Reading side-chain changes in a minibinder against a Campylobacter protein

The target is a lytic transglycosylase domain-containing protein from Campylobacter.

Target sequence: MKAIFFLTSLLFTNLLFAQKNYFIQAGEKFGINPQLLWAIAYKESRLIPDIISKPNKNGTYDIGIMQINSIHLPRLKKQYGINENDLLRPKINIFVGAEILKMCLDKHGLNEEGITCYNGRIINNPYGKEVIKLLKKARITNGKIN

Starting binder sequence: MSSKLAEQRGYVPEEEFREFIRDFLANAAKAMGDNPKLKKEMREFVAKNKNDPEFIKEIKALLKIDLGRIPDEYVRMFINSLAEFFASQ

In silico complex, binder last:
């Protein structure tokens, strides 16, 4: 009993620390605040890495912890050798999500509009406002949310 | 890596998973310190339970939190590494 709790607690702690590091690494790679990447991942999947959405009306679907749209799969395969199943890995998914967000921020700026671009159409879309609200909440409780 | 694992592309590469194992075991060694009682308890526990289906299921669930999909071969590799490590302690 005690040995199982020691082992599982240690493994769980190591795994949570690794996920936090993925956000930091992707943020450093793409010049993005890791808390922003975290806020998007939380909004998109509640940090659950192995989900695939039901298809959208146009036949695309969203994959993994940052809900990467399947429209990116041909590009990801060509550029990185990344396939759909790779996107169920949080390390890979967060890297790709950060790249997509960087494209949006480069185009629209580091603002509500640039964040909303991650989700899709900018007009009449509360996405960026909702992410900013999550980011503000995370800053207030940063010592309690890791 | 076997041809079955290659056919299931999208799993963490074997070398990256082996690095994860090494890092975890280094952290386990550090957490145990010079505690002979805990070392003995861990050795006996892992040796006894390494083939217990409920233990294997729990380990797989935990590994999936960080790594996403995990082939059963990786779960076996991790548990075997635990048993070997704790037997040497």
């Amino acid at each position: 009993m005690k040995a199982i709790f020691f082992l599982t607690s240690l493994l769980f702690t190591n795994l949570l620390f690794a996920q936090k590091n993925y956000f930091i690494q992707a943020g450093e790679k793409f010049g993005i605040n890791p808390q922003l990447l975290w806020a998007i991942a939380y909004k998109e999947s509640r940090l659950i890495p192995d989900i695939i959405s039901k298809p959208n009306k146009n036949g695309t679907y969203d994959i993994g912890i940052m809900q990467i749209n399947s429209i990116h799969l041909p590009r990801l395969k060509k550029q990185y050798g990344i396939n759909e199943n790779d996107l169920l890995r949080p390390k890979i998914n967060i890297f790709v999500g950060a790249e997509i967000l960087k494209m949006c921020l480069d185009k629209h700026g580091l603002n509500e509009e640039g964040i909303t671009c991650y989700n899709g159409r900018i007009i009449n879309n509360p996405y960026g406002k909702e992410v900013i609200k999550l980011l503000k909440k995370a800053r207030i409780t940063n010592g309690k949310i890791n | 890596m076997s041809s079955k694992l290659a056919e299931q592309r999208g799993y963490v590469p074997e070398e990256e998973f082996r690095e994860f194992i090494r890092d975890f075991l280094a952290n386990a060694a550090k957490a145990m310190g010079d505690n002979p009682k805990l070392k003995k308890e861990m050795r006996e526990f892992v040796a006894k339970n390494k083939n217990d289906p409920e233990f294997i299921k729990e380990i797989k669930a935990l590994l999936k939190i960080d790594l996403g999909r995990i082939p059963d071969e990786y779960v076996r590799m991790f548990i075997n590494s635990l048993a070997e490590f704790f037997a040497s302690q």

All structures and outcomes here are computed predictions rather than measurements, so real binding may differ.

Q: Does changing Q to A at binder position 8 reduce how well the binder holds onto the target?

A: No, the predicted hold is about the same, so the starting binder remains the parent sequence, the best design so far. Neither residue makes steady target contact from this site in helix 1. Binder V12 loses its contact with target R89, at no apparent cost.

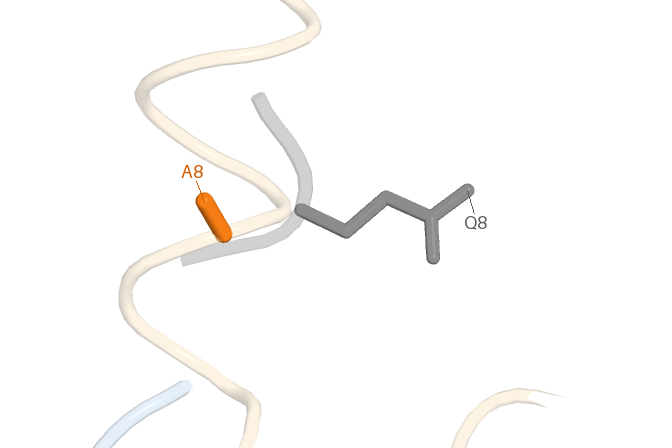
Q to A at position 8, with the old side chain gray and the new one orange; target residues, blue in close-ups, are too distant to be drawn here. Throughout, dashed lines are the polar contacts of just the one model drawn; the description keeps to bonds found in a majority of the models.

Q: With E changed to K at position 16, is binding stronger or weaker?

A: Neither; it is predicted to be about equal, and the change is not kept. E16, in binder helix 2, forms salt bridges with target R89 and K91, while the positively charged lysine finds no steady partner. These bridges may add little, as is common for charge pairs exposed to water.

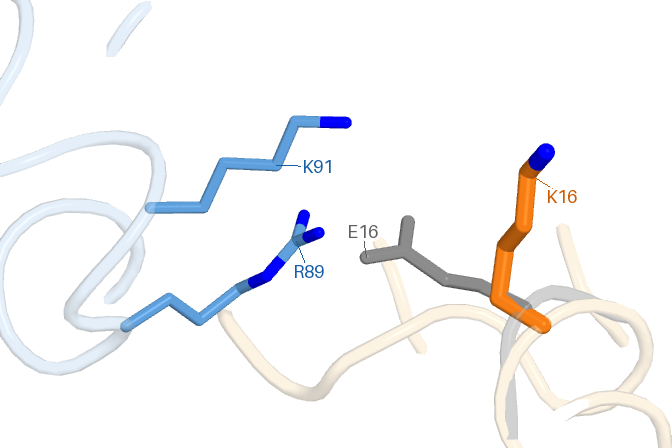
E to K at position 16, with target R89 and K91.

Q: Would you expect Q to L at position 8 to destabilise the binder–target complex?

A: No, modelled stability stays about the same, and the parent sequence stands. Like alanine, leucine makes no lasting target contact, and binder V12 again parts from target R89. A hydrophobic side chain presumably gains nothing without a surface to rest on.

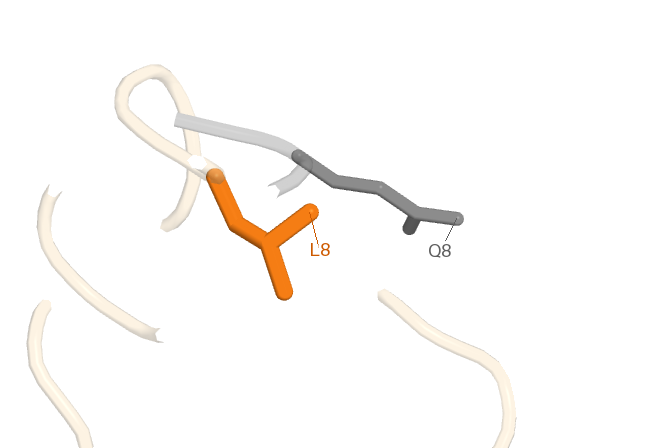
Q to L at position 8, with no target residue near enough to draw.

Q: Should G to Y at position 10 go into an affinity-maturation round?

A: No; it is predicted to undermine binding. G10, in a binder loop, only grazes target N83, N85, D86 and R89. The mutant cannot be placed reliably on the target, so its contacts offer no explanation. The loop may need glycine's flexibility or lack room for a ring.

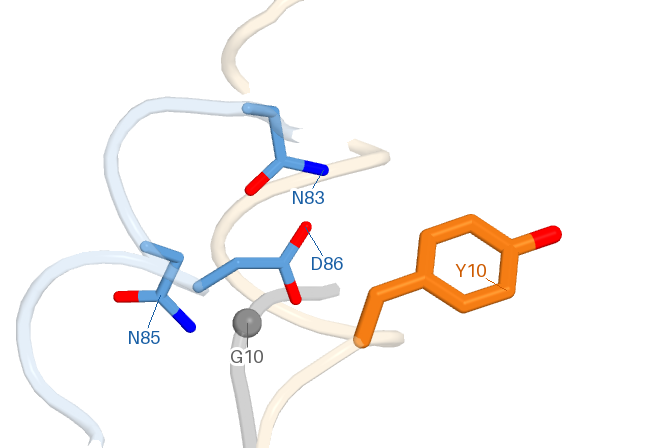
G to Y at position 10, with target N83, N85 and D86.

Q: Does the mutant with D to A at position 66 retain less affinity than the parent sequence?

A: No, its predicted affinity is far higher, and it becomes the parent sequence. D66, in binder helix 4, lies against target L15 and Y22 and hydrogen bonds to Y22. Alanine keeps the L15 contact and has a backbone hydrogen bond to Y22. The likely benefit is a smaller side chain that avoids pressing a charge against hydrophobic surface.

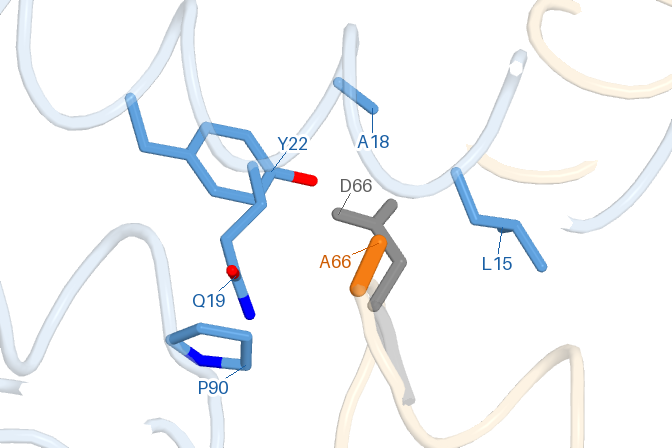
D to A at position 66, with target L15, A18, Q19, Y22 and P90.

Q: Does R to N at position 69 loosen the binder's hold on the target?

A: No, the computed hold becomes firmer, and the change joins A66 in the parent sequence. From the loop after binder helix 4, R69 rests against target D50 and L88, whereas asparagine only brushes L88. Reduced contact does not explain the gain; perhaps a short, neutral residue suits the loop better.

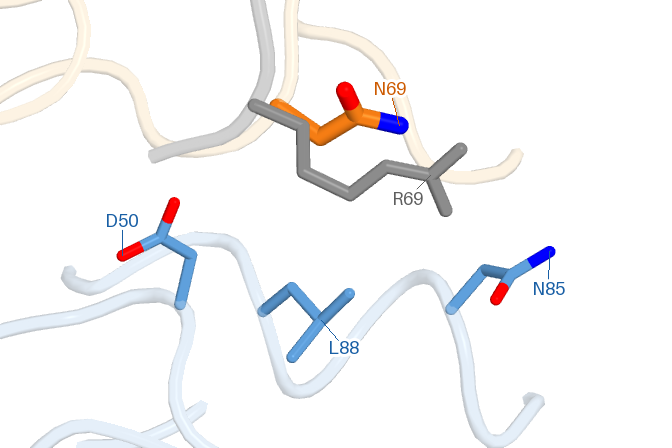
R to N at position 69, with target D50, N85 and L88.

Q: Which word fits binding after E to L at position 58: stronger or weaker?

A: Neither; the prediction is about level, so E58 stays. This glutamate in binder helix 4 scarcely reaches target I4 and T8, while leucine settles against T8. A contact with a small, partly polar threonine may bury too little to matter.

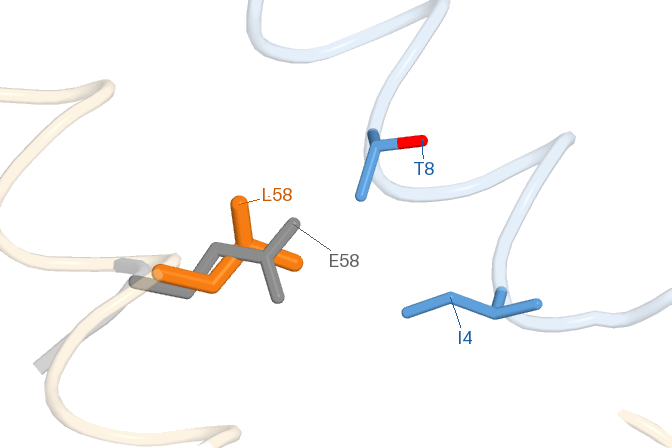
E to L at position 58, with target I4 and T8.

Q: Is R to W at position 9 likely to destabilise the complex?

A: Yes, the complex is predicted to be much less stable, and the change is dropped. R9, in binder helix 1, has no steady target contact in the parent sequence. Tryptophan lodges against target Y80, I82, F95 and V96, and the binder shifts.

Binder E16, F20 and L67 gain contacts with target Q25, N14 and L15, respectively. However, binder M42 leaves target L7, binder L62 leaves target F12, and binder K64 loses its salt bridge to target D50. The ring seems to reach another hydrophobic patch at the expense of the main interface.

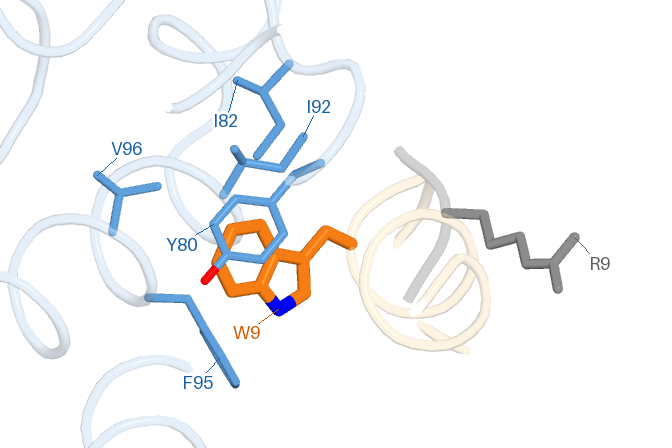
R to W at position 9, with the old binder laid onto the new pose beside target Y80, I82, I92, F95 and V96.

Q: Is M to L at position 1 worth including when maturing affinity?

A: It is optional; predicted binding seems unaffected, and M1 stays. Neither side chain engages the target steadily from the binder's N-terminus, which probably explains the indifference.

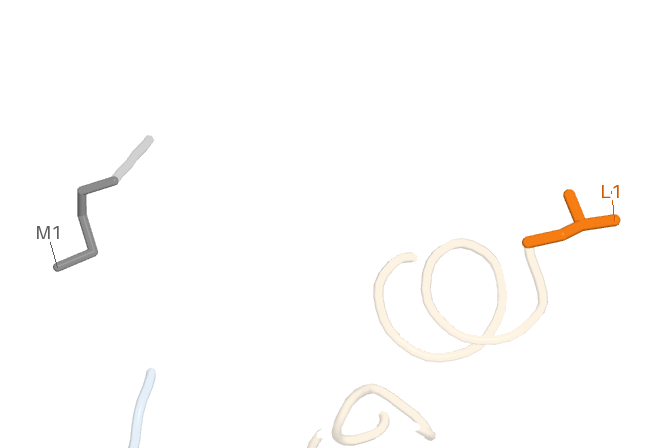
M to L at position 1, with the old binder laid onto the new pose and no target residue close enough to draw.

Q: Does A to E at position 28 leave the mutant with less affinity than the parent sequence?

A: Yes, it is expected to retain far less, so A28 stays. This alanine in binder helix 2 lightly touches target F6 and L10. Glutamate presses against target L10 and hydrogen bonds to N14, but binder F20 loses target L11, and binder F24 loses target L7 and L10. A longer, charged side chain probably disrupts the neighbouring aromatic packing, a cost the hydrogen bond cannot repay.

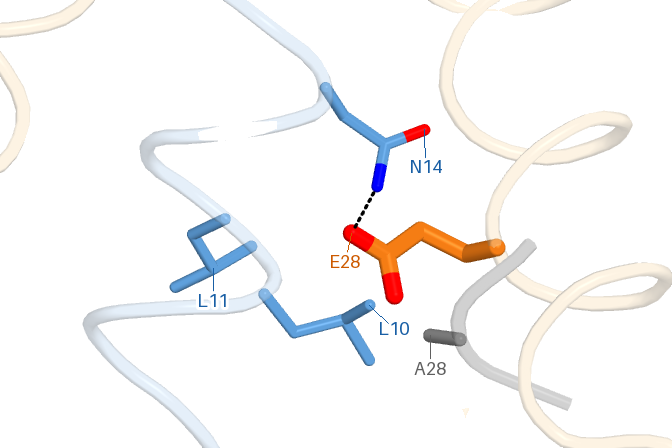
A to E at position 28, with target L10, L11 and N14.

Q: Does Y to N at position 11 reduce the binder's grip on the target?

A: Yes, the modelled grip is reduced, and Y11 is retained. Both residues merely skim target R89 from a binder loop, so the contacts leave the loss unexplained. Tyrosine might help that loop keep its shape.

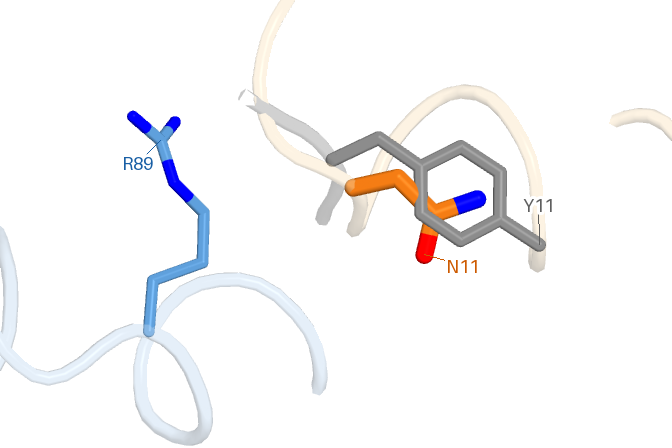
Y to N at position 11, with target R89.

Q: Does Q to W at position 8 make binding stronger or weaker?

A: Neither; computed binding is about equal, and the parent sequence is unchanged. Even tryptophan finds no steady target contact. With glutamine, alanine and leucine faring alike, this binder position appears to contribute little to the interface.

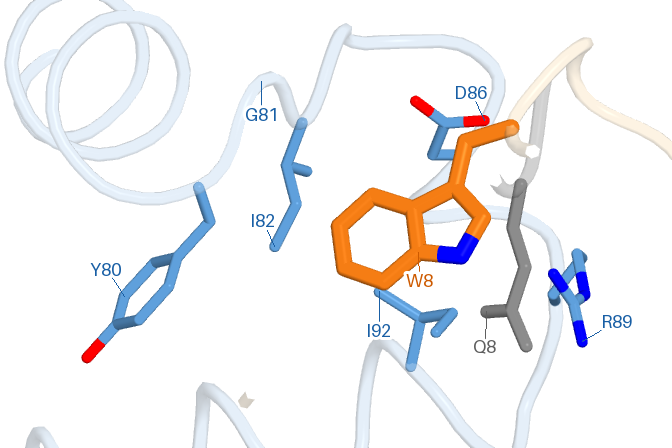
Q to W at position 8, with target Y80, G81, I82, D86, R89 and I92.

Q: Would you expect a less stable complex from L to F at position 67?

A: No, the complex is predicted to be stabilised, and this mutant becomes the parent sequence. L67, in binder helix 4, makes only glancing contact with target Y22, R89 and P90, whereas phenylalanine sits against target L15. Binder F20, L63 and I65 also gain contacts with target N14, L15 and L16, respectively. The ring plausibly fills a gap and helps its neighbours settle around the target helix.

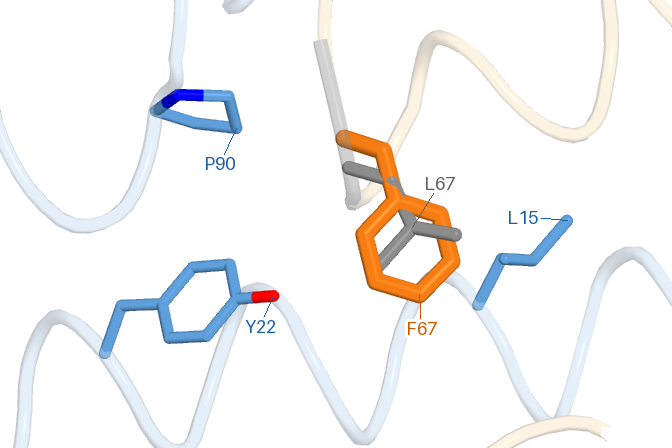
L to F at position 67, with target L15, Y22 and P90.

Q: Should I to L at position 59 go forward for affinity maturation?

A: It is optional; modelled binding is essentially unaffected, and I59 stays. From binder helix 4, either residue only just reaches target L11. They share size and hydrophobicity, and their different branching apparently matters little here.

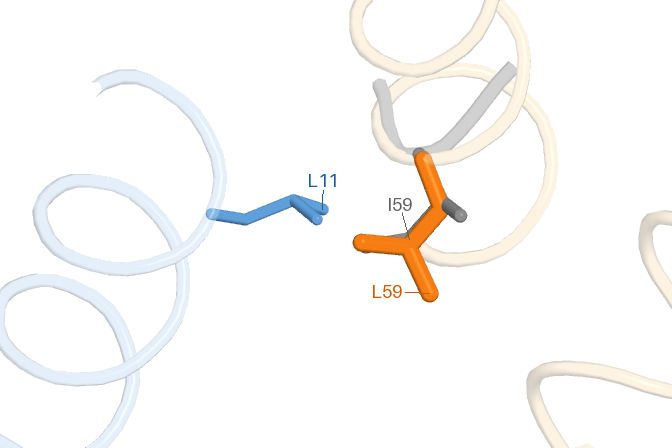
I to L at position 59, with target L11.

Q: With A to M at position 66, does the mutant retain less affinity than the parent sequence?

A: Yes, its predicted affinity is lower, and A66 stays. Methionine preserves alanine's contact with target L15 and the backbone hydrogen bond to Y22, and adds packing against A18 and Y22. Yet binder F20 loses target N14, and binder F67 loses target L15. The extra bulk may hold these aromatic residues away from the target.

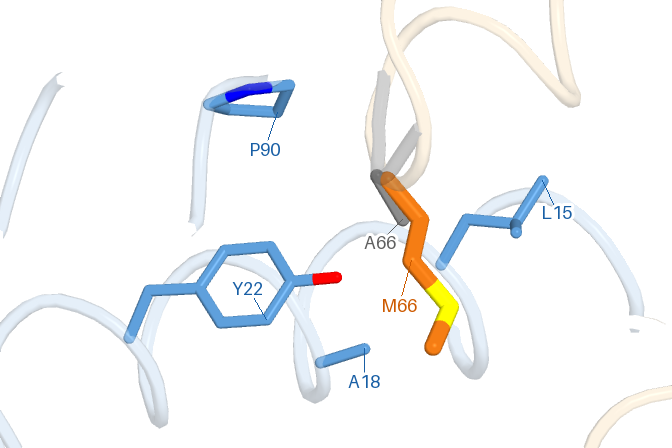
A to M at position 66, with target L15, A18, Y22 and P90.

Q: Does A to I at position 66 reduce how well the binder holds on?

A: Yes, the expected hold is reduced, and the parent sequence stands. Isoleucine keeps alanine's interactions and also packs against target A18, Q19 and Y22. However, the contacts that binder F20, L63 and I65 gained when F67 arrived all disappear. Since alanine outperforms aspartate, methionine and isoleucine, the site seems to need a small residue, and hydrophobicity alone is not enough.

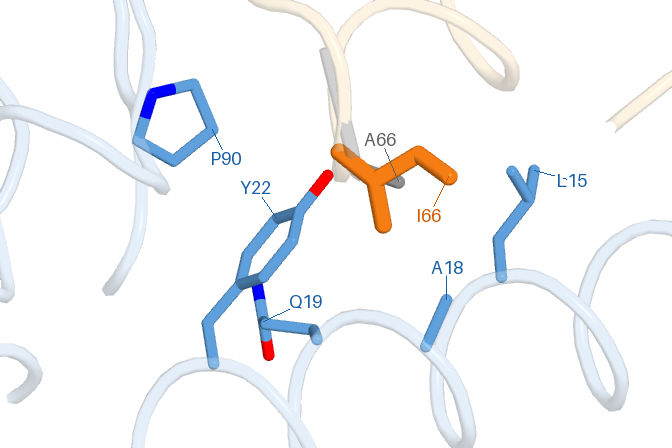
A to I at position 66, with target L15, A18, Q19, Y22 and P90.

The best design overall carries D to A at position 66, R to N at position 69 and L to F at position 67. It is predicted to bind far better than the starting binder, and its interface is modelled with confidence.

Final binder sequence: MSSKLAEQRGYVPEEEFREFIRDFLANAAKAMGDNPKLKKEMREFVAKNKNDPEFIKEIKALLKIAFGNIPDEYVRMFINSLAEFFASQ

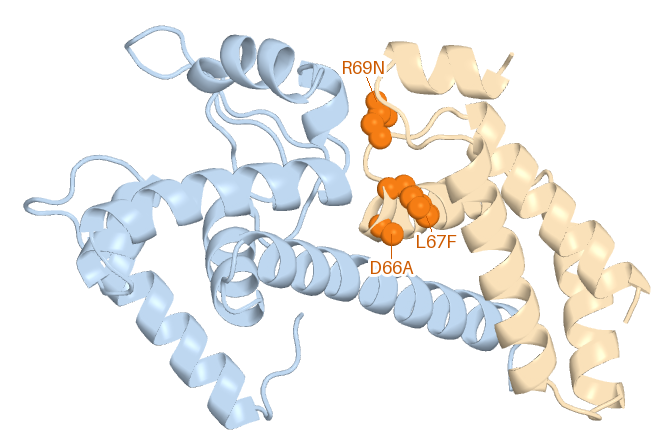
The whole final complex, with the target pale blue, the binder pale orange and the side chains that differ from the start as orange spheres.

The predictions favor a binder that wraps hydrophobic side chains around the target's helical N-terminal stretch. Binder A31, M32, L38, M42, F45, F55 and L82 together cover target A3, I4, F6 and L7. Binder F20, F24, L62 and F78 gather around target L11, while binder F20, L63, I65, A66 and F67 meet target L15. Hydrogen bonds link binder N27 to target N14 and, through backbone atoms, binder I65 and A66 to target Q19 and Y22. Binder K64 forms a salt bridge with target D50. Most of these positions are never varied, so their roles are inferred from the modelled structure.

Among the binder positions that are varied, the predictions favor small, uncharged residues at 28 and 66, an aromatic ring at 67, and asparagine over arginine at 69, where it rests against target L88 in the final design. They also favor keeping G10 and Y11, while positions 1, 8, 16, 58 and 59 tolerate the changes tried. They argue against glutamate at 28, charge or bulk at 66, and tryptophan at 9. On this target, a new contact appears worthwhile only if the existing packing along the helix survives it.